Student: What surface does the binder cover on this target, the ATP synthase epsilon chain from the Terrabacteria group?

Target: MKLSIVTPKGLSFEGEVDHIVVDGDNGQLAILKNHIPIVVSIRDGFVKHVIDNEELFHVIYGGLLEFNDNVVTVIAQETVAGKTLEDAKKSLEEIRKNQKEANRKFSMDFSEMERDLALNLKKIQASKL

Starting design: SEEFREEFRRFLAGASEEDVKEIIRQLREYFAIFVRNDDEEDLEKIIELFRMAYERLARIKAGQ

Structure prediction before any mutation:
Amino acid sequence: MKLSIVTPKGLSFEGEVDHIVVDGDNGQLAILKNHIPIVVSIRDGFVKHVIDNEELFHVIYGGLLEFNDNVVTVIAQETVAGKTLEDAKKSLEEIRKNQKEANRKFSMDFSEMERDLALNLKKIQASKL
Amino acid sequence: SEEFREEFRRFLAGASEEDVKEIIRQLREYFAIFVRNDDEEDLEKIIELFRMAYERLARIKAGQ
Repeated sequence: MKLSIVTPKGLSFEGEVDHIVVDGDNGQLAILKNHIPIVVSIRDGFVKHVIDNEELFHVIYGGLLEFNDNVVTVIAQETVAGKTLEDAKKSLEEIRKNQKEANRKFSMDFSEMERDLALNLKKIQASKL
Repeated sequence: SEEFREEFRRFLAGASEEDVKEIIRQLREYFAIFVRNDDEEDLEKIIELFRMAYERLARIKAGQ
């Protein structure tokens, strides 16, 4: 199955994996090929996999994992890869300390999103008629 | 709001796989915005919309 990890800066990782372990908000879950479609929230956790009998950890901040059609997609605000969890976490903590210096380019409140999405639902339904 | 969640639920009940995938794509764009706001309540709300959409995908694949 394919693993893709994407941030606002672009594609952070892409590769073929046999399975993953995700440490998400509600605990750890293993995902293998042909798993049912799911989503897992990862506010502060990791995704790990094995390549050539070596573990690789992707520490995730502000993220979401999606699985469908044998594709794992992780969207995250920040991510760091490492062979050990401790090294990746240390690097991520330094990145998070610098985040308040970043200016947001786009801002939206939740009510605006709901109005936009409701319009899009109606457009999708109308296109089928 | 609860009215929107009910509208979203009704949409998903009749949605095709292609419709659900398109809504998930739009939810990803919104998620990227809201994660930067660092508002835990709004993040929980959008994550719940993702869960509803993925539950529908799972039901579609099960033939329901």

Tutor: It spans the target's strands around Val39, Leu64 and Glu66, and a loop and helix running from Met108 to Lys128. The three-helix minibinder meets both with aromatic side chains, supported by salt bridges. All structures and binding effects here are computed, not observed.

Student: Claim: p.Glu7Arg, p.Phe8Tyr, p.Tyr30Arg and p.Glu44Asp together improve predicted binding. Agree?

Tutor: Disagree; it's about equal, so the start remains the current lead. Binder Tyr30 lies against target Met108, Met113, Asp116 and Leu117; arginine keeps Met113 and pairs with Asp116, perhaps trading packing for charge attraction. Binder Arg7 approaches the target's like-charged Lys122, while Tyr8 and Asp44 preserve the old contacts.

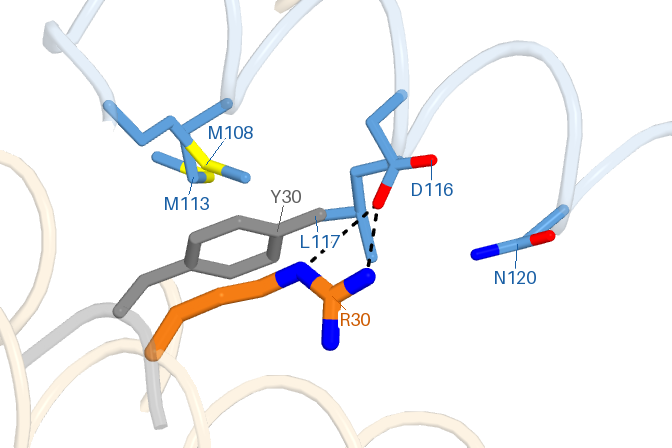
p.Tyr30Arg near target Met113 and Asp116, with the old side chain gray, the new one orange and target residues blue. The close-ups each come from a single predicted structure, whose polar contacts are dashed; the text counts only contacts that most of the models share.

Student: With p.Phe11Tyr, p.Glu17Lys, p.Asp38Glu and p.Tyr54Ile, is the design modelled to bind more tightly?

Tutor: No, less tightly, and its placement is uncertain. Binder Tyr54, in the third helix, covers target Pro37, Ile38 and Val39 and hydrogen-bonds to Glu66. Isoleucine lacks both ring and hydroxyl, a plausible cause, though the mutations can't be separated.

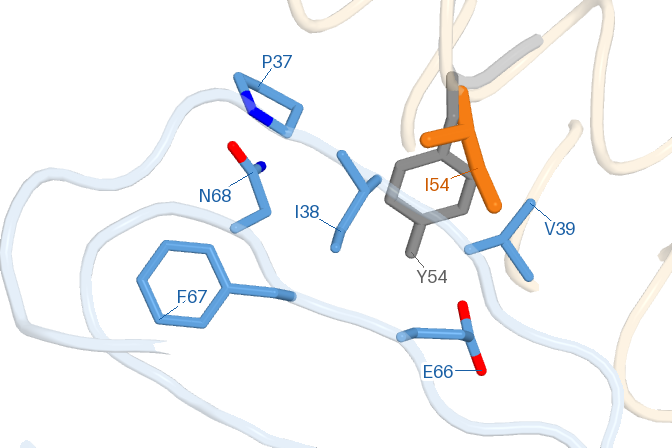
p.Tyr54Ile laid onto the earlier pose, near target Pro37, Val39 and Glu66.

Student: Are p.Glu17Thr, p.Arg28Lys and p.Phe31Asn expected to increase affinity?

Tutor: No; a decrease is expected, with no reliable arrangement to inspect. Binder Phe31, in the middle helix, rests on target Gly62, Gly63, Leu64 and Ile75, a patch probably ill suited to small, polar asparagine. Binder Arg28's salt bridge to target Glu66 may also suffer.

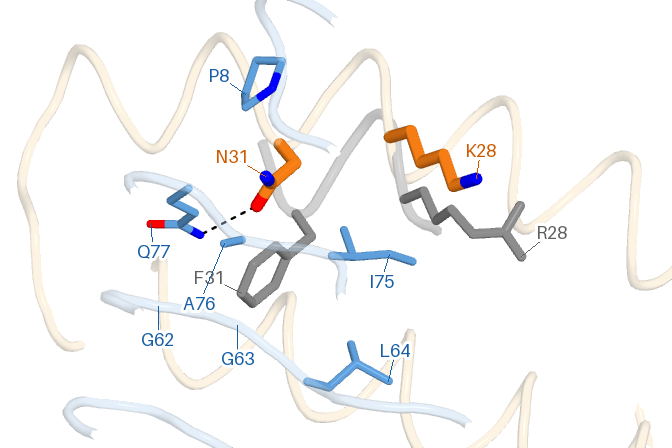
p.Phe31Asn and p.Arg28Lys near target Gly63, Leu64 and Ile75.

Student: Predicted verdict on p.Lys61Ser?

Tutor: Neutral, so the current lead stays. Binder Lys61 touches target Pro37 and forms a salt bridge with Asp69. Serine only grazes Pro37 and loses the bridge, which suggests this charge pair at the end of the third helix contributes little.

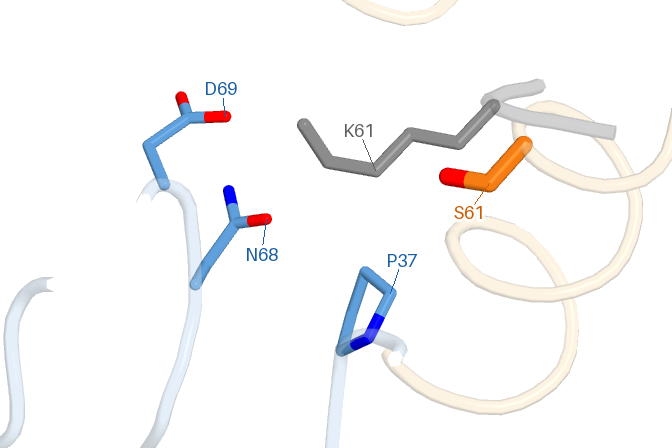
p.Lys61Ser near target Pro37, Asn68 and Asp69.

Student: Do p.Glu22Gln, p.Phe31Leu, p.Tyr54Asp and p.Leu57Tyr cost any predicted binding?

Tutor: Yes, binding is lost, and the model can't settle on a position. The binder gives up the Phe31 and Tyr54 rings that face the target's strands. Its new Asp54 would also sit near target Glu66, possibly replacing a hydrogen bond with repulsion.

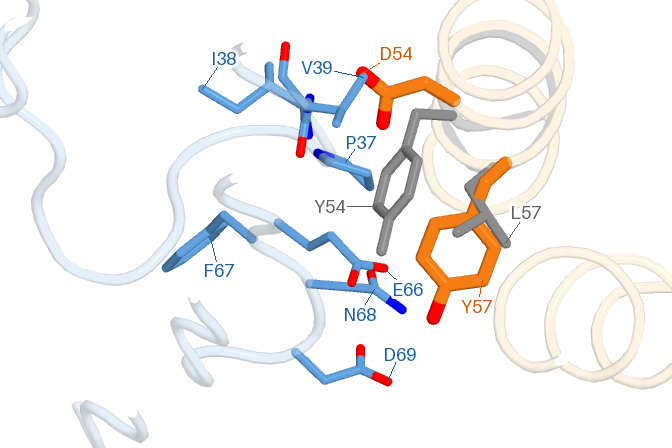
p.Tyr54Asp and p.Leu57Tyr laid onto the earlier pose, near target Pro37 and Glu66.

Student: Claim: p.Asp42Tyr makes a better predicted binder than the current lead. Agree?

Tutor: Disagree; it's about equal and isn't kept. Binder Asp42 touches target Phe110, and tyrosine reaches Asp109 too. But binder Tyr30 loses target Leu117, and binder Phe34 loses Asp109, so gains and losses may cancel.

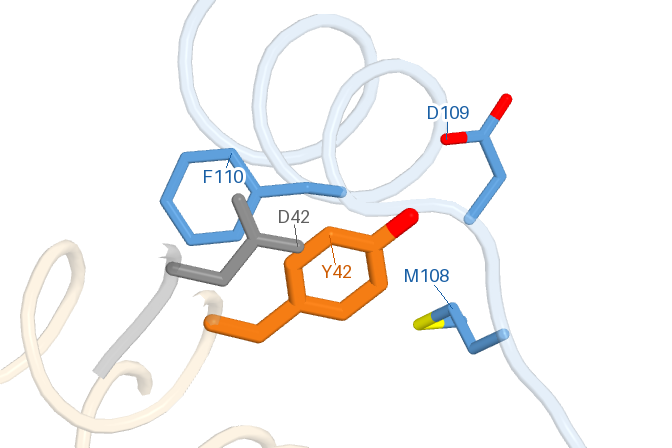
p.Asp42Tyr near target Asp109 and Phe110.

Student: Do p.Phe4Ile, p.Phe11Pro, p.Ile23Gln and p.Ala58Glu tighten the modelled binding?

Tutor: No, they loosen it, leaving the pose in doubt. Binder Phe4, Phe11 and Ile23 together cover the target helix's hydrophobic Leu117, Leu121 and Ile124. Proline may distort the binder's first helix, and glutamine brings polarity to a greasy contact.

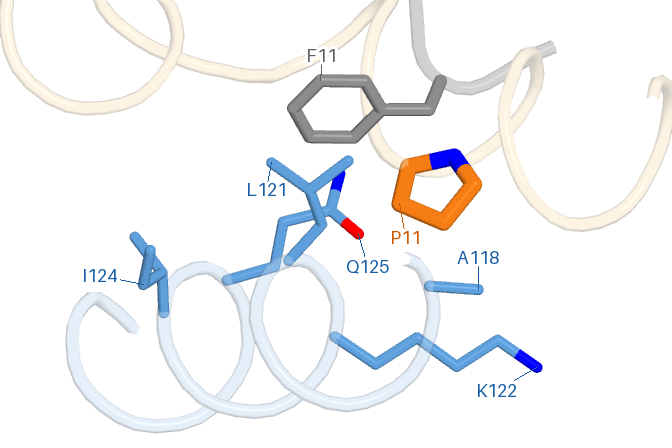
p.Phe11Pro near target Leu121, Ile124 and Gln125.

Student: Is p.Asp38Gly expected to increase affinity?

Tutor: Yes, a large increase is expected, and this becomes the current lead. Binder Asp38 only brushes target Tyr61, and glycine only brushes Gln77, so direct contact doesn't explain it. Glycine may ease the turn between the binder's second and third helices. Nearby, binder Val35 and Arg36 now reach target Pro8, and binder Ile46 reaches Phe110.

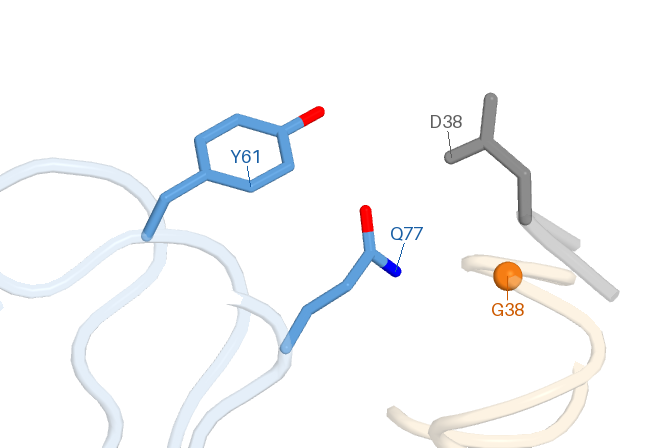
p.Asp38Gly near target Tyr61 and Gln77.

Student: Predicted verdict on p.Glu7Met, p.Glu22Gln, p.Tyr30Thr and p.Phe34Val?

Tutor: Detrimental. Binder Met7 settles against target Ala118, Leu121 and Lys122, but Thr30 and Val34 both lose target Met108, which the rings had covered. Since the design with Arg30 also loses that contact yet holds level, I suspect position 34, or both shortening together.

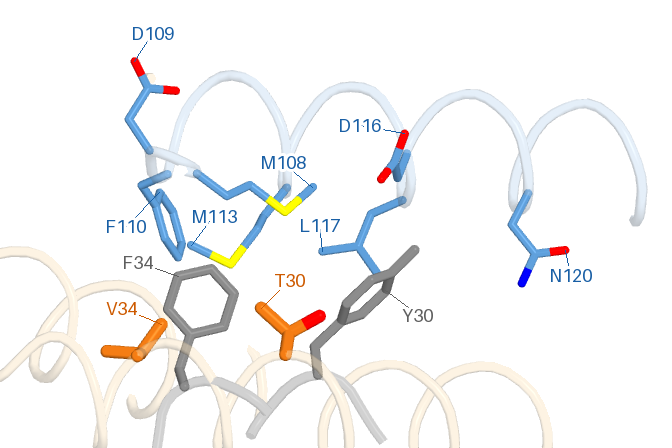
p.Phe34Val and p.Tyr30Thr near target Met108, Phe110 and Met113.

Student: Do p.Tyr54Asp, p.Leu57Tyr and p.Lys61Ile cost anything in the predictions?

Tutor: Yes, a great deal, and no dependable pose emerges. All three binder positions originally touch target Pro37. Serine is tolerated at 61 in the starting design, so suspicion falls more on the other two, especially an acid replacing the ring beside target Glu66.

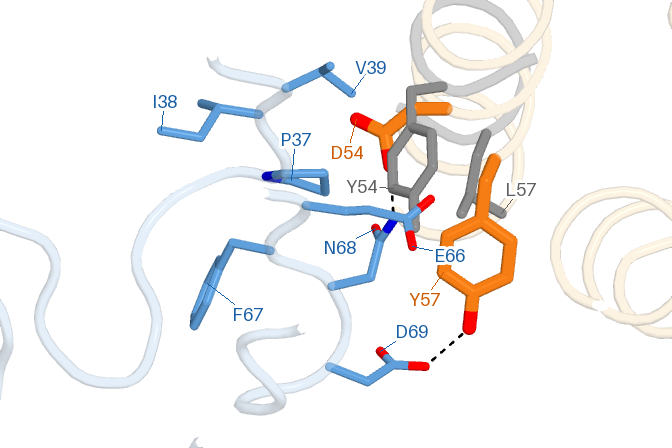
p.Tyr54Asp and p.Leu57Tyr near target Pro37, Val39 and Glu66.

Student: Claim: p.Arg36Val, p.Phe50Trp and p.Lys61Leu give a better predicted binder. Agree?

Tutor: Disagree; it's far worse. Binder Phe50 sits on target Val39, Leu64 and Glu66. Tryptophan gains Ile75 and a hydrogen bond to Glu66 but leaves Val39. Its bulk may displace neighbours, since binder Phe31 loses target Leu64 and binder Tyr54 loses Pro37. Binder Leu61 also gives up lysine's polar links to target Asn68 and Asp69.

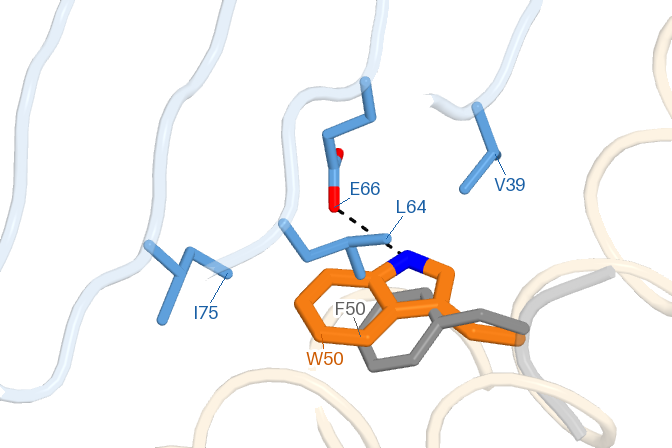
p.Phe50Trp near target Val39, Leu64, Glu66 and Ile75.

Student: Is a design with p.Phe4Met, p.Phe11Met, p.Arg28Pro and p.Phe34Val modelled to bind more tightly?

Tutor: No, much less tightly, and where it sits is unclear. The binder loses rings facing target Leu117, Leu121 and Phe110, which flexible methionine and short valine may not replace. Its Pro28 can't pair with target Glu66 and could kink the middle helix.

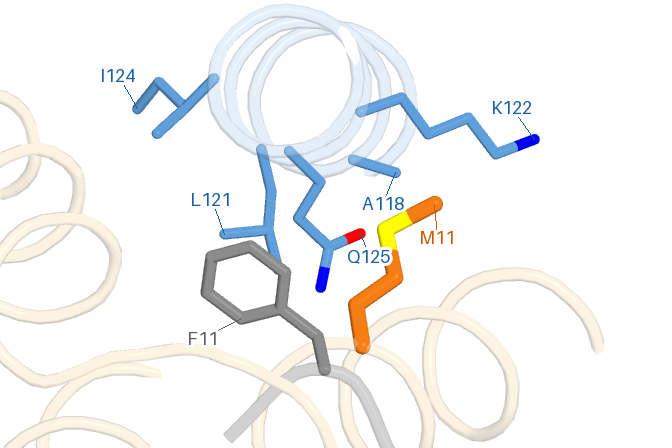
p.Phe11Met near target Leu121, Ile124 and Gln125.

Student: Are p.Glu22Tyr, p.Tyr30Ile, p.Tyr54Ile and p.Leu57Trp expected to raise affinity?

Tutor: No; a steep decrease is expected. Binder Ile54 touches target Val39 and Ser41, without tyrosine's hydrogen bond to Glu66, while binder Trp57 covers Pro37 and Ile38. Binder Ile30 loses target Met108, and binder Lys21 loses its bridge to Asp69, suggesting a shifted fit.

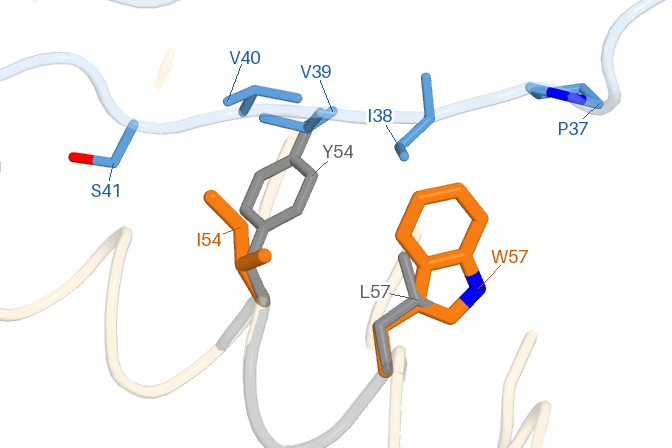
p.Tyr54Ile and p.Leu57Trp near target Pro37, Val39 and Ser41, with the old binder laid onto the new pose.

Student: Predicted verdict on p.Gln26Asn, p.Phe34Tyr, p.Ile46Leu and p.Tyr54Arg?

Tutor: Strongly detrimental, with no trustworthy placement. Binder Arg54 could in principle pair with target Glu66, but may cover Pro37 and Val39 less well than a ring. Shortening binder Gln26 might also break its hydrogen bond to target Asn120. Neither explanation is isolated.

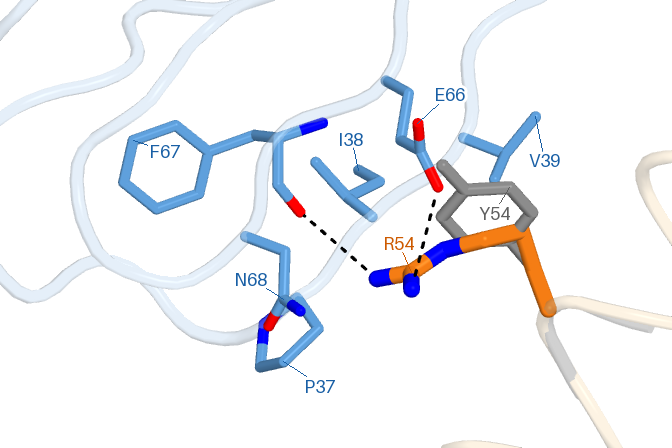
p.Tyr54Arg near target Pro37, Val39 and Glu66.

Student: Do p.Glu40Leu, p.Glu44Asp, p.Lys45Arg and p.Ile60Val cost any computed binding?

Tutor: No, the design gains binding and becomes the current lead. Binder Asp44 keeps the salt bridge to target Arg43, and binder Arg45 stays against Phe110. Binder Leu40 skims target Tyr61, as glutamate does, plus Gly62 and Gln77; position 60 makes no lasting contact either way. These small differences don't account for the gain.

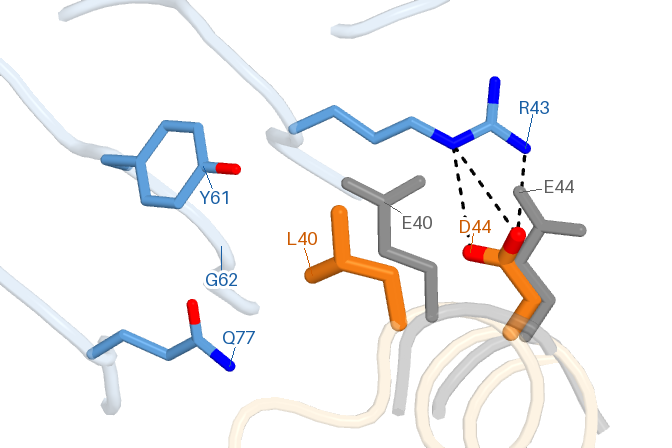
p.Glu44Asp and p.Glu40Leu near target Arg43, Tyr61 and Gln77.

Student: Claim: p.Asn37Gln, p.Asp42Tyr and p.Leu43Met improve predicted binding. Agree?

Tutor: Agree, and all three join the current lead. Binder Asn37 just reaches target Ser107 and Met108; the longer glutamine nestles against both and hydrogen-bonds to Met108's backbone. Binder Met43 adds target Gly62 to its Gln77 contact, and binder Tyr42 adds Asp109 to Phe110. That tyrosine alone is neutral in the starting design, so the gain may come from its companions or the changed context.

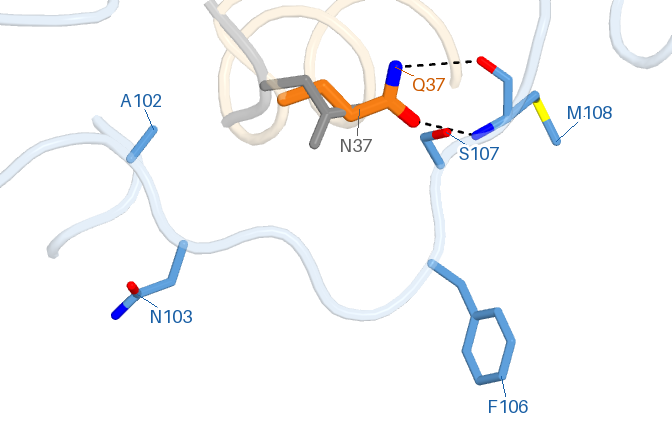
p.Asn37Gln near target Phe106, Ser107 and Met108.

Student: Is the p.Arg28Lys design modelled to bind more tightly than the current lead?

Tutor: No, far less tightly. Binder Lys28 keeps both the salt bridge to target Glu66 and the Ile75 contact, so its own partners don't explain the drop. Elsewhere, binder Phe50 loses target Glu66, binder Met43 loses Gln77, and binder Arg51 loses its hydrogen bond to Ser41. Arginine's broad, flat tip may hold an arrangement that lysine can't.

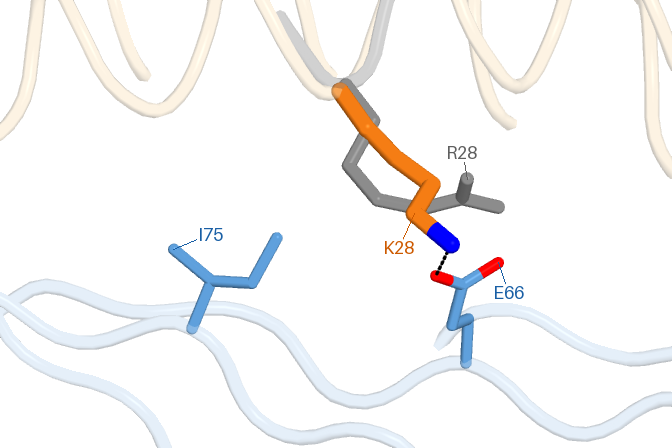
p.Arg28Lys near target Glu66 and Ile75.

Student: Which design is best overall?

Tutor: The one carrying p.Asn37Gln, p.Asp38Gly, p.Glu40Leu, p.Asp42Tyr, p.Leu43Met, p.Glu44Asp, p.Lys45Arg and p.Ile60Val. It is predicted to bind far better than the start, with a confidently modelled interface.

Final design: SEEFREEFRRFLAGASEEDVKEIIRQLREYFAIFVRQGDLEYMDRIIELFRMAYERLARVKAGQ

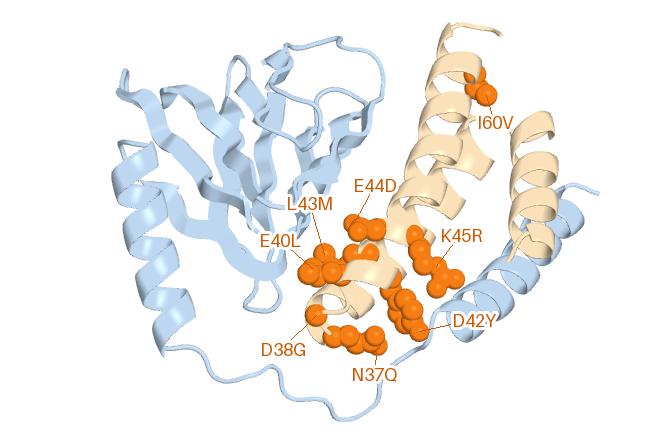
The final complex, with the target pale blue, the binder pale orange and side chains that differ from the start as orange spheres.

Student: So what does this target want from a binder?

Tutor: The predictions favor hydrophobic cover on both surfaces. Binder Phe4, Phe11 and Ile23 cover target Leu117, Leu121 and Ile124, while binder Phe34 meets Met108, Phe110 and Met113. On the target's strands, binder Phe31 and Phe50 cover Leu64, and binder Tyr54 spans Pro37 to Val39 and hydrogen-bonds to Glu66. That evidence comes from grouped mutations, so individual contributions are uncertain.

Single mutations give the clearest preferences: arginine over lysine at binder position 28, facing target Glu66, and glycine over aspartate in the loop at 38. Binder Lys61 looks more dispensable. The predicted gains cluster around that loop and the start of the third helix, so refine there, and avoid prolines within helices, smaller or polar replacements for those central rings, and extra bulk at position 50.